Designing a nanobody against a nucleotidyltransferase family protein

The target is a nucleotidyltransferase family protein from Actinomycetota: MSDCRAVRLAALLRAGGARFEVVGGTARHLAGDPRVPRDLDVAVRPDDVEALAVALGGVGAVLDPARARRLRVLRVDTAYGPLDVFVGAA

The starting nanobody, numbered sequentially along its chain: EVQLVESGGGQVETGGSLRLSCQASGSISRISIVAWFRQRPGKEREFVATIRMSDGRTTYGSSVKGRFTISRDNAKSTVYLQMNSLKPEDTAVYYCYALLGGSNSWGQGTQVTVSS

Predicted complex (target, then binder):
Amino acid sequence: MSDCRAVRLAALLRAGGARFEVVGGTARHLAGDPRVPRDLDVAVRPDDVEALAVALGGVGAVLDPARARRLRVLRVDTAYGPLDVFVGAA
Amino acid sequence: EVQLVESGGGQVETGGSLRLSCQASGSISRISIVAWFRQRPGKEREFVATIRMSDGRTTYGSSVKGRFTISRDNAKSTVYLQMNSLKPEDTAVYYCYALLGGSNSWGQGTQVTVSS
């Protein structure tokens, strides 16, 4: 049983082929903080942005890789809650 | 706009092989990634493989790595999924997917059935 939509979204994205680090509130929750996050925050390398976009396609969401690289920080709404994407240095 | 048509599905025994094809038409020069997904009975759709069109880089789902190979023939506007050492767990509807900047396209799917 998982009542945390952010944790479920992370699992779906990893099953969809994405490579990323969970950060922020979800990372603190996985480390034992009892507060349940509503958002999933991920850090992703520039070379991994396309894989994230494909995984998001698998859950019905769209991410433009060029826009993500240009903005470096963006939000994508999904049926499993918001995703905040932080695109790091290569 | 891009249309995707999958073919090559069918029934095969455990240990067998199949090759799926995904033919693209329309504004195909805008495609940045082609991927295969599958939906097994009673399961959510899952990632199988990707190929990045700019440089041919591929990635694979852990359950298929070493058994499946994604490849392309740009002259035919076609991406292939070679599936070897098939298992009953590979039984699914296989979908072709194309990412085009801020939009995407899905094929209608092709059934693969692996019998014991």
């Amino acid at each position: 049983m998982s009542d945390c939509r952010a944790v479920r979204l992370a699992a779906l994205l990893r099953a969809g082929g994405a490579r990323f680090e969970v950060v922020g509130g979800t990372a603190r929750h996985l480390a034992g903080d009892p507060r349940v996050p509503r958002d999933l925050d991920v850090a992703v390398r520039p070379d991994d942005v396309e894989a994230l976009a494909v995984a998001l396609g698998g859950v019905g969401a769209v991410l433009d890789p060029a826009r993500a690289r240009r903005l470096r920080v963006l939000r994508v709404d999904t049926a499993y809650g918001p995703l905040d994407v932080f695109v790091g240095a290569a | 706009e891009v249309q995707l048509v999958e073919s090559g599905g069918g029934q095969v025994e455990t240990g067998g092989s199949l090759r799926l094809s995904c033919q693209a038409s329309g504004s195909i020069s805008r495609i940045s990634i082609v991927a295969w997904f599958r939906q097994r009975p009673g399961k959510e759709r899952e990632f199988v493989a990707t190929i990045r069109m700019s440089d041919g880089r591929t990635t694979y789902g852990s359950s298929v790595k070493g058994r499946f190979t994604i490849s392309r023939d740009n002259a035919k506007s076609t991406v292939y999924l070679q599936m070897n050492s098939l298992k009953p767990e590979d039984t699914a509807v296989y979908y072709c997917y194309a990412l085009l900047g801020g939009s995407n396209s899905w094929g209608q799917g092709t059934q693969v059935t692996v019998s014991s």

All structures and binding effects described here are computed predictions, not measurements.

1. What does A35D+L99I do? The pair is predicted to diminish binding. Binder Ala35 in CDR1 originally grazes target Val54, and Leu99 in CDR3 rests on target Pro65, but the variant has no reliable placement. A charge beside valine may be costly, though neither edit is tested alone.

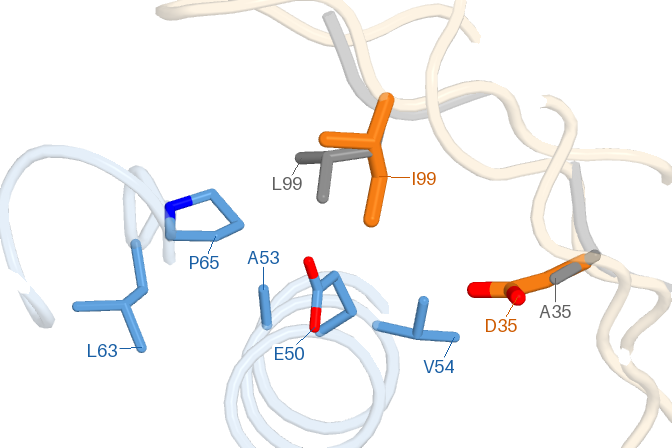
A35D+L99I laid onto the earlier pose near target Val54 and Pro65, with old side chains gray, new ones orange and target residues blue. Throughout, dashed lines are the polar contacts of just the one model drawn; the discussion ignores those that don't recur across predictions.

2. How does G102L fare? It is expected to give a weaker binder. Gly102 in CDR3 only brushes target Val62 and Asp64, and with leucine the complex becomes uncertain. A bulky, greasy group may suit this partly acidic loop poorly.

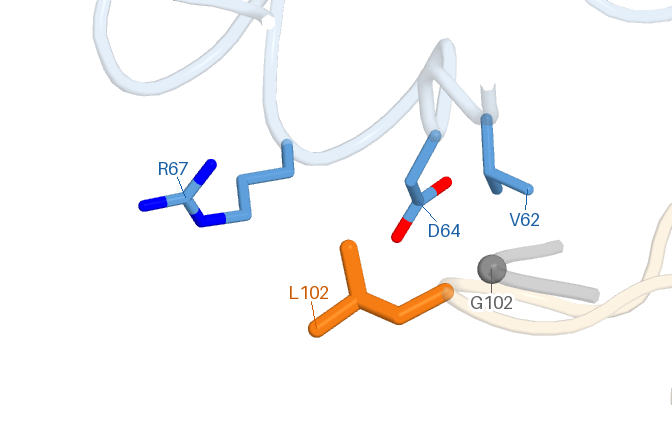
G102L with target Val62, Asp64 and Arg67.

3. What comes of Y97V+L99F? Together they are predicted to be damaging. In CDR3, Tyr97 lies against target Gly57 and Leu99 against Pro65; no dependable pose emerges after the swap. Losing the ring at 97, crowding at 99, or both could be responsible.

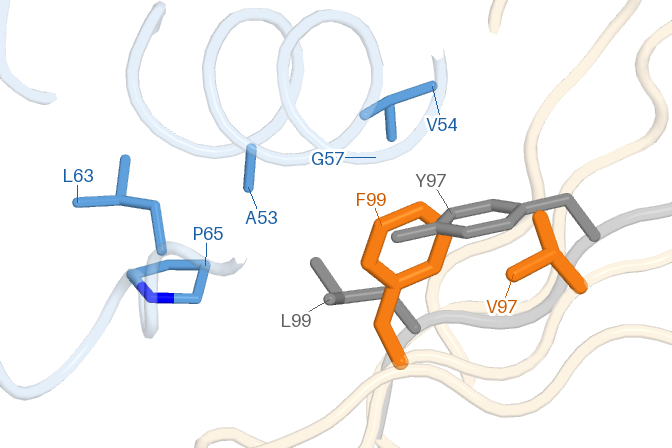
Y97V+L99F with target Val54, Gly57 and Pro65.

4. What is the effect of G101Y? Binding is predicted to diminish. Gly101 in CDR3 skims target Leu63, Asp64 and Pro65, whereas the tyrosine variant cannot be placed with confidence. A rigid ring may be awkward to accommodate here.

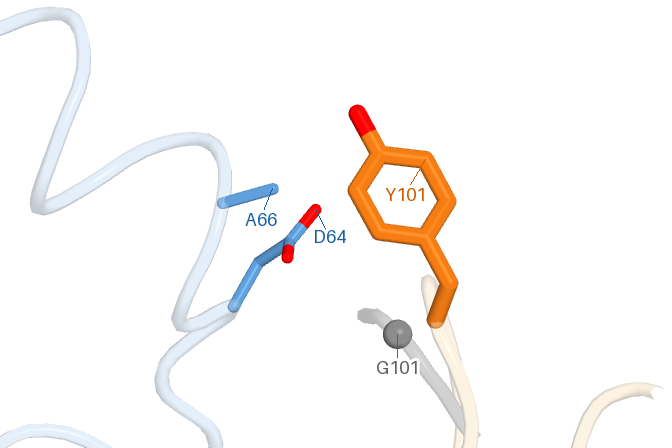
G101Y laid onto the earlier pose, with target Asp64 and Ala66.

5. And G101R? This variant is expected to be a weaker binder. Arginine could in principle pair with target Asp64, but glycine's light contacts give way to an uncertain pose. A nearby opposite charge does not guarantee a salt bridge.

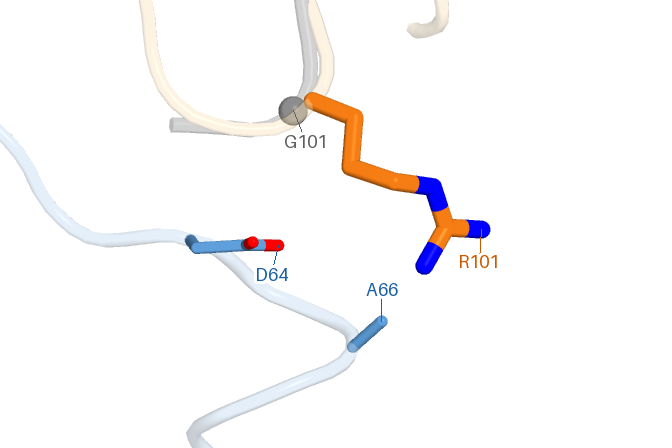
G101R with target Asp64 and Ala66.

6. What happens with G102F? It is predicted to be damaging. As with leucine, no convincing arrangement replaces glycine's faint contact with target Val62 and Asp64, which again suggests that hydrophobic bulk fits badly.

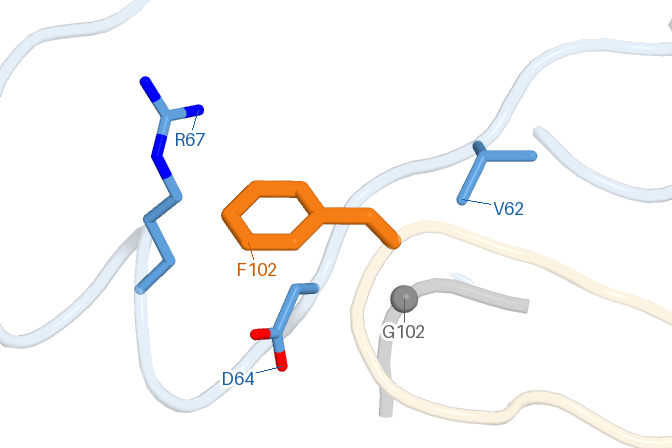
G102F with target Val62, Asp64 and Arg67.

7. How does R52H+G101L compare? The combination is predicted to diminish binding. Arg52 in CDR2 leans on target Glu50 and forms a salt bridge with it, although the like-charged target Arg69 is close. Mostly neutral histidine would struggle to keep that pairing, and leucine enlarges position 101. The resulting pose is too uncertain to separate their effects.

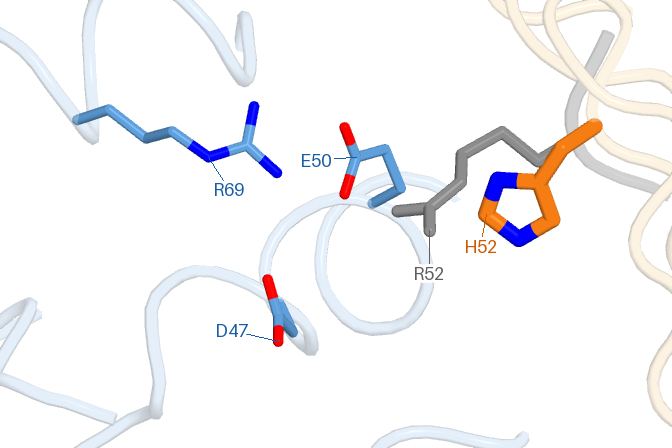
R52H with target Asp47, Glu50 and Arg69.

8. What does N104V bring? A weaker binder is expected. Asn104 in CDR3 lightly touches target Ala61 and Val62, and the valine variant finds no clear position on the target. Asparagine's amide can donate a hydrogen bond, which valine's side chain cannot, and that may matter beside a loop's backbone.

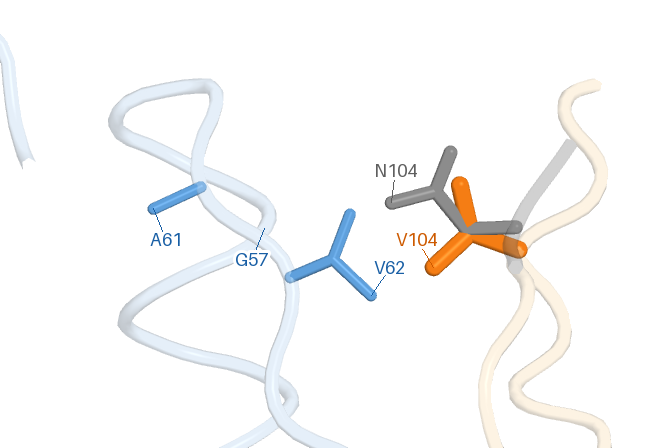
N104V with target Gly57, Ala61 and Val62.

9. What follows from A35Y+T50W? The pair is predicted to be damaging. Binder Ala35 and Thr50, the latter in CDR2, both meet target Val54. With two large rings in their place the pose is unreliable, plausibly because the space is overfilled.

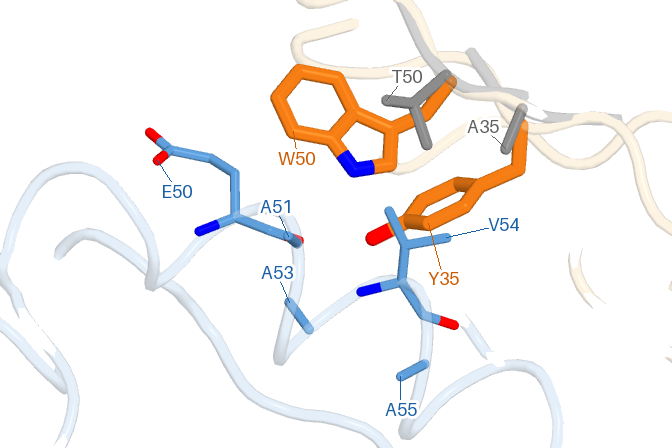
A35Y+T50W laid onto the earlier pose, with target Glu50, Ala51 and Val54.

10. What about A35V+N104D? These edits are predicted to diminish binding. The original residues make only glancing contact with target Val54, Ala61 and Val62, and the new complex is poorly defined. Valine adds bulk, while aspartate trades a hydrogen-bond donor for a negative charge; either could be the cause.

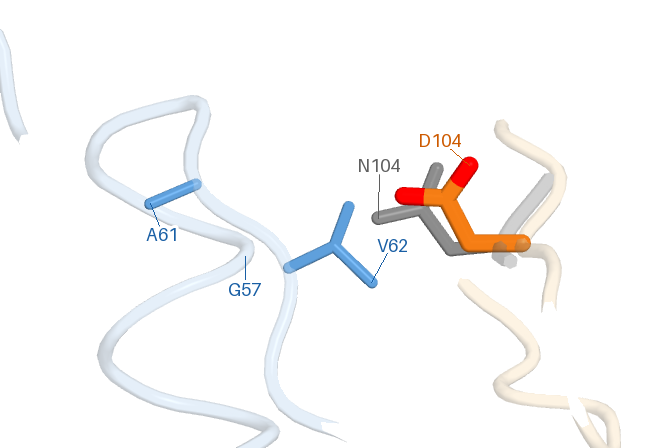
N104D laid onto the earlier pose, with target Gly57, Ala61 and Val62.

11. What does Y97F do? It is predicted to boost binding and joins the working design. The ring stays on target Gly57 and now also presses on Val54, so shedding the hydroxyl probably lets it settle against this nonpolar helix face. Elsewhere, binder Leu99 reaches target Ala53 and Asn104 gains a hydrogen bond to the Ala61 backbone, while Arg52 loosens against target Glu50.

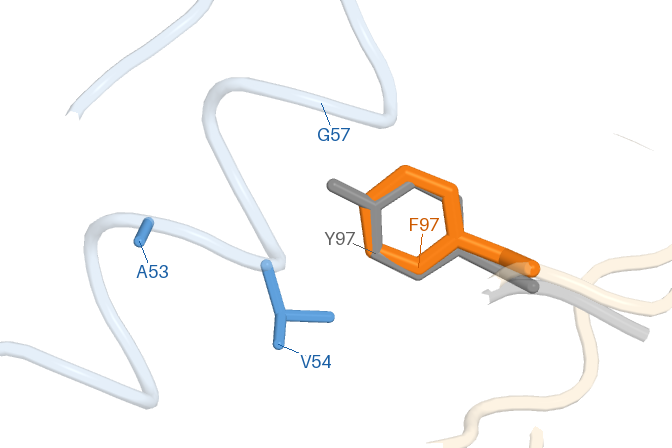
Y97F with target Ala53, Val54 and Gly57.

12. How does G102N fare? It is predicted to be tolerated, with little change, and the working design keeps glycine. Asparagine brushes target Val62 and Asp64 just as glycine does. A modest polar group may fit more easily than leucine or phenylalanine, though those were tried before Y97F.

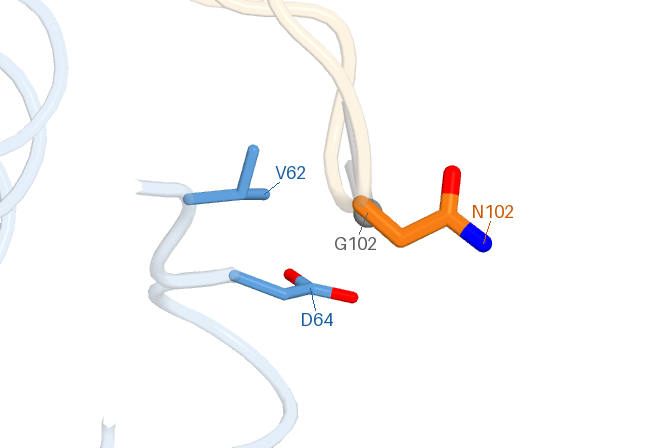
G102N with target Val62 and Asp64.

13. What is the result of I33V+R52V? The pair is predicted to be advantageous, and both edits enter the working design. Val33 in CDR1 keeps isoleucine's contacts with target Glu50 and Val54. Arg52 by now only grazes target Asp47 and Glu50, whereas Val52 sits against Glu50, and binder Arg57 forms a salt bridge to that glutamate. Binder Ala35 and Phe47 gain packing on Val54, although Leu99 slips off target Ala53 and Trp106 off target Gly58. Shorter side chains may permit a closer fit, but neither edit can be credited alone.

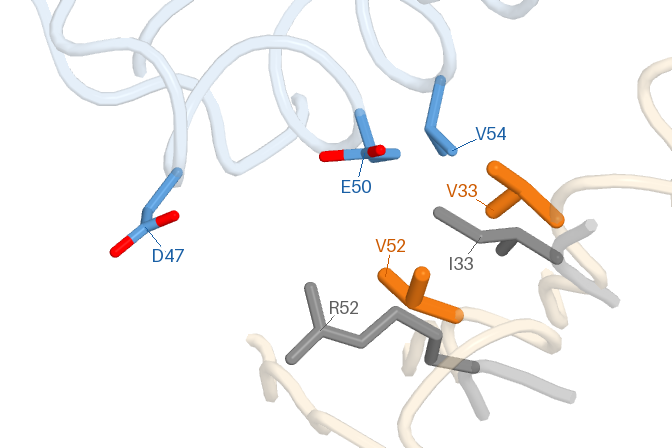
I33V+R52V with target Asp47, Glu50 and Val54.

14. What does L99V change? It is predicted to boost binding greatly and is carried into the working design. Leucine rests on target Pro65, while valine contacts both Pro65 and Ala53. The compact side chain seems to fit better between the target's helix and loop. The earlier isoleucine and phenylalanine are larger too, though each came with a second edit.

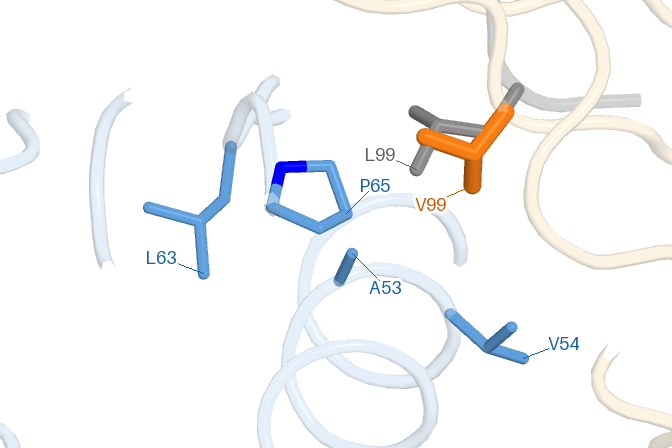
L99V with target Ala53, Val54, Leu63 and Pro65.

15. How does T50F compare? It is expected to make a much weaker binder. Threonine now only skims target Val54, whereas phenylalanine lies against Ala51 and Val54. Binder Val99 also reaches Val54, but Phe97 loses it, and binder Arg57 stops packing on target Asp47. The ring seems to gain its contacts by disturbing better ones.

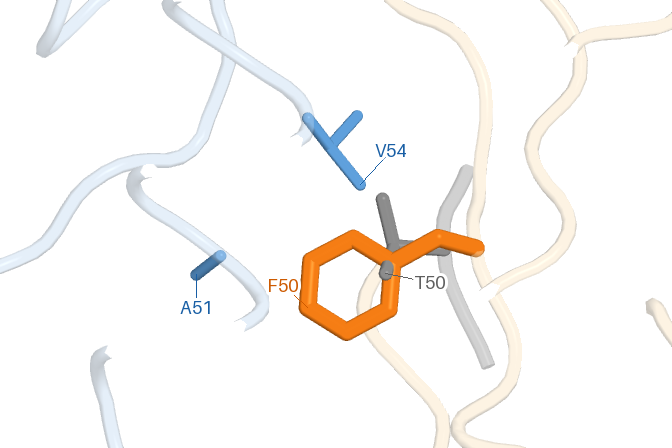
T50F with target Ala51 and Val54.

16. What comes of T50R+T59V? Binding is predicted to diminish. Arg50 goes beyond threonine's light touch, contacting target Ala51 and Val54 and hydrogen-bonding to the Gly17 backbone, and binder Val99 gains Val54. However, Val59 in CDR2 loses threonine's contact with Gly17, binder Val52 leaves target Glu50, and binder Arg57 loses both its salt bridge and its hold on Asp47. Crowding at binder position 50 would fit the tryptophan and phenylalanine results, but T59V may contribute.

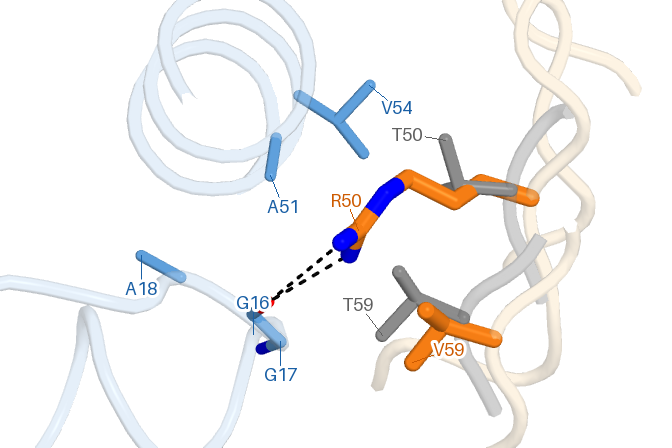
T50R+T59V with target Gly17, Ala51 and Val54.

17. What is the effect of G101K? It is predicted to be tolerated, without clear gain, so the working design stays unchanged. Glycine skims the target loop from Val62 to Pro65; lysine only brushes Asp64, forming no salt bridge, while binder Val99 picks up target Val54. The contacts do not explain why lysine is accepted when arginine was not, though the surrounding design has changed.

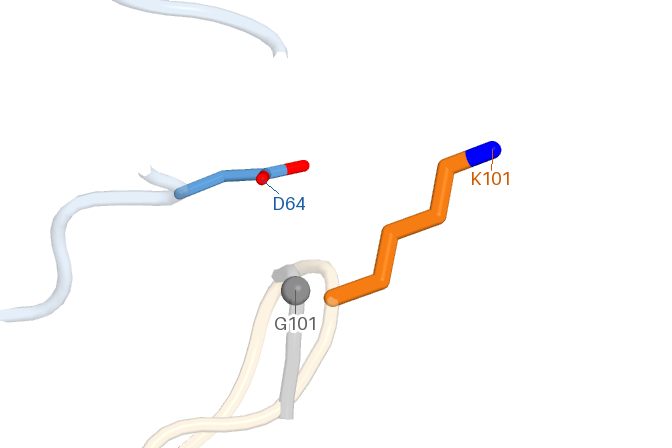
G101K with target Asp64.

The best design carries I33V+R52V+Y97F+L99V, has a confidently modelled interface, and is expected to be a far stronger binder than the start: EVQLVESGGGQVETGGSLRLSCQASGSISRISVVAWFRQRPGKEREFVATIVMSDGRTTYGSSVKGRFTISRDNAKSTVYLQMNSLKPEDTAVYYCFAVLGGSNSWGQGTQVTVSS

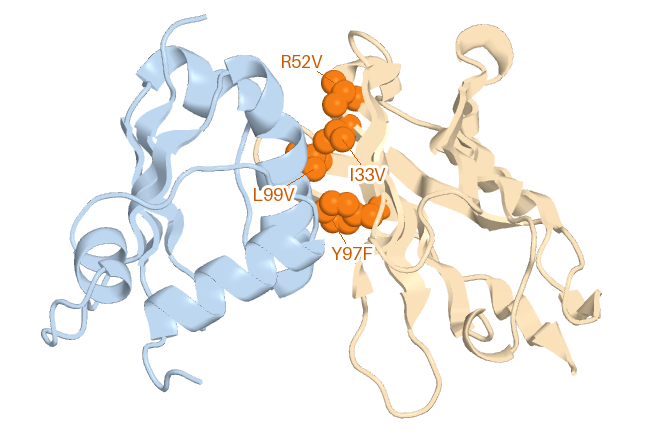
The final complex, with the target pale blue, the binder pale orange and the changed side chains as orange spheres.

What does this target want from a binder? The predictions favor close, nonpolar cover of the helix face around target Val54. Binder Val33, Ala35, Phe37, Phe47 and Phe97 all meet that residue. The three phenylalanines also lie against target glycines: Phe37 on Gly58, Phe47 on Gly16 and Gly17, and Phe97 on Gly57. Position 97 does better without a hydroxyl, and compact valine at 99, spanning target Ala53 and Pro65, gives the largest predicted gain.

Polar contacts complete the modelled interface. Binder Arg57 pairs with target Glu50 and hydrogen-bonds to the Asp47 backbone, despite nearby Arg69, with binder Val52 also resting on Glu50. Thr59 covers target Gly17, and Asn104 hydrogen-bonds to the Ala61 backbone.

The predictions disfavor large side chains at binder position 50, hydrophobic bulk at 101 and 102, and replacing Asn104. Keeping Ala35 also looks safest, although it was changed only in pairs. Throughout, a side chain that fits without displacing its neighbors is favored over one that simply touches more of the target.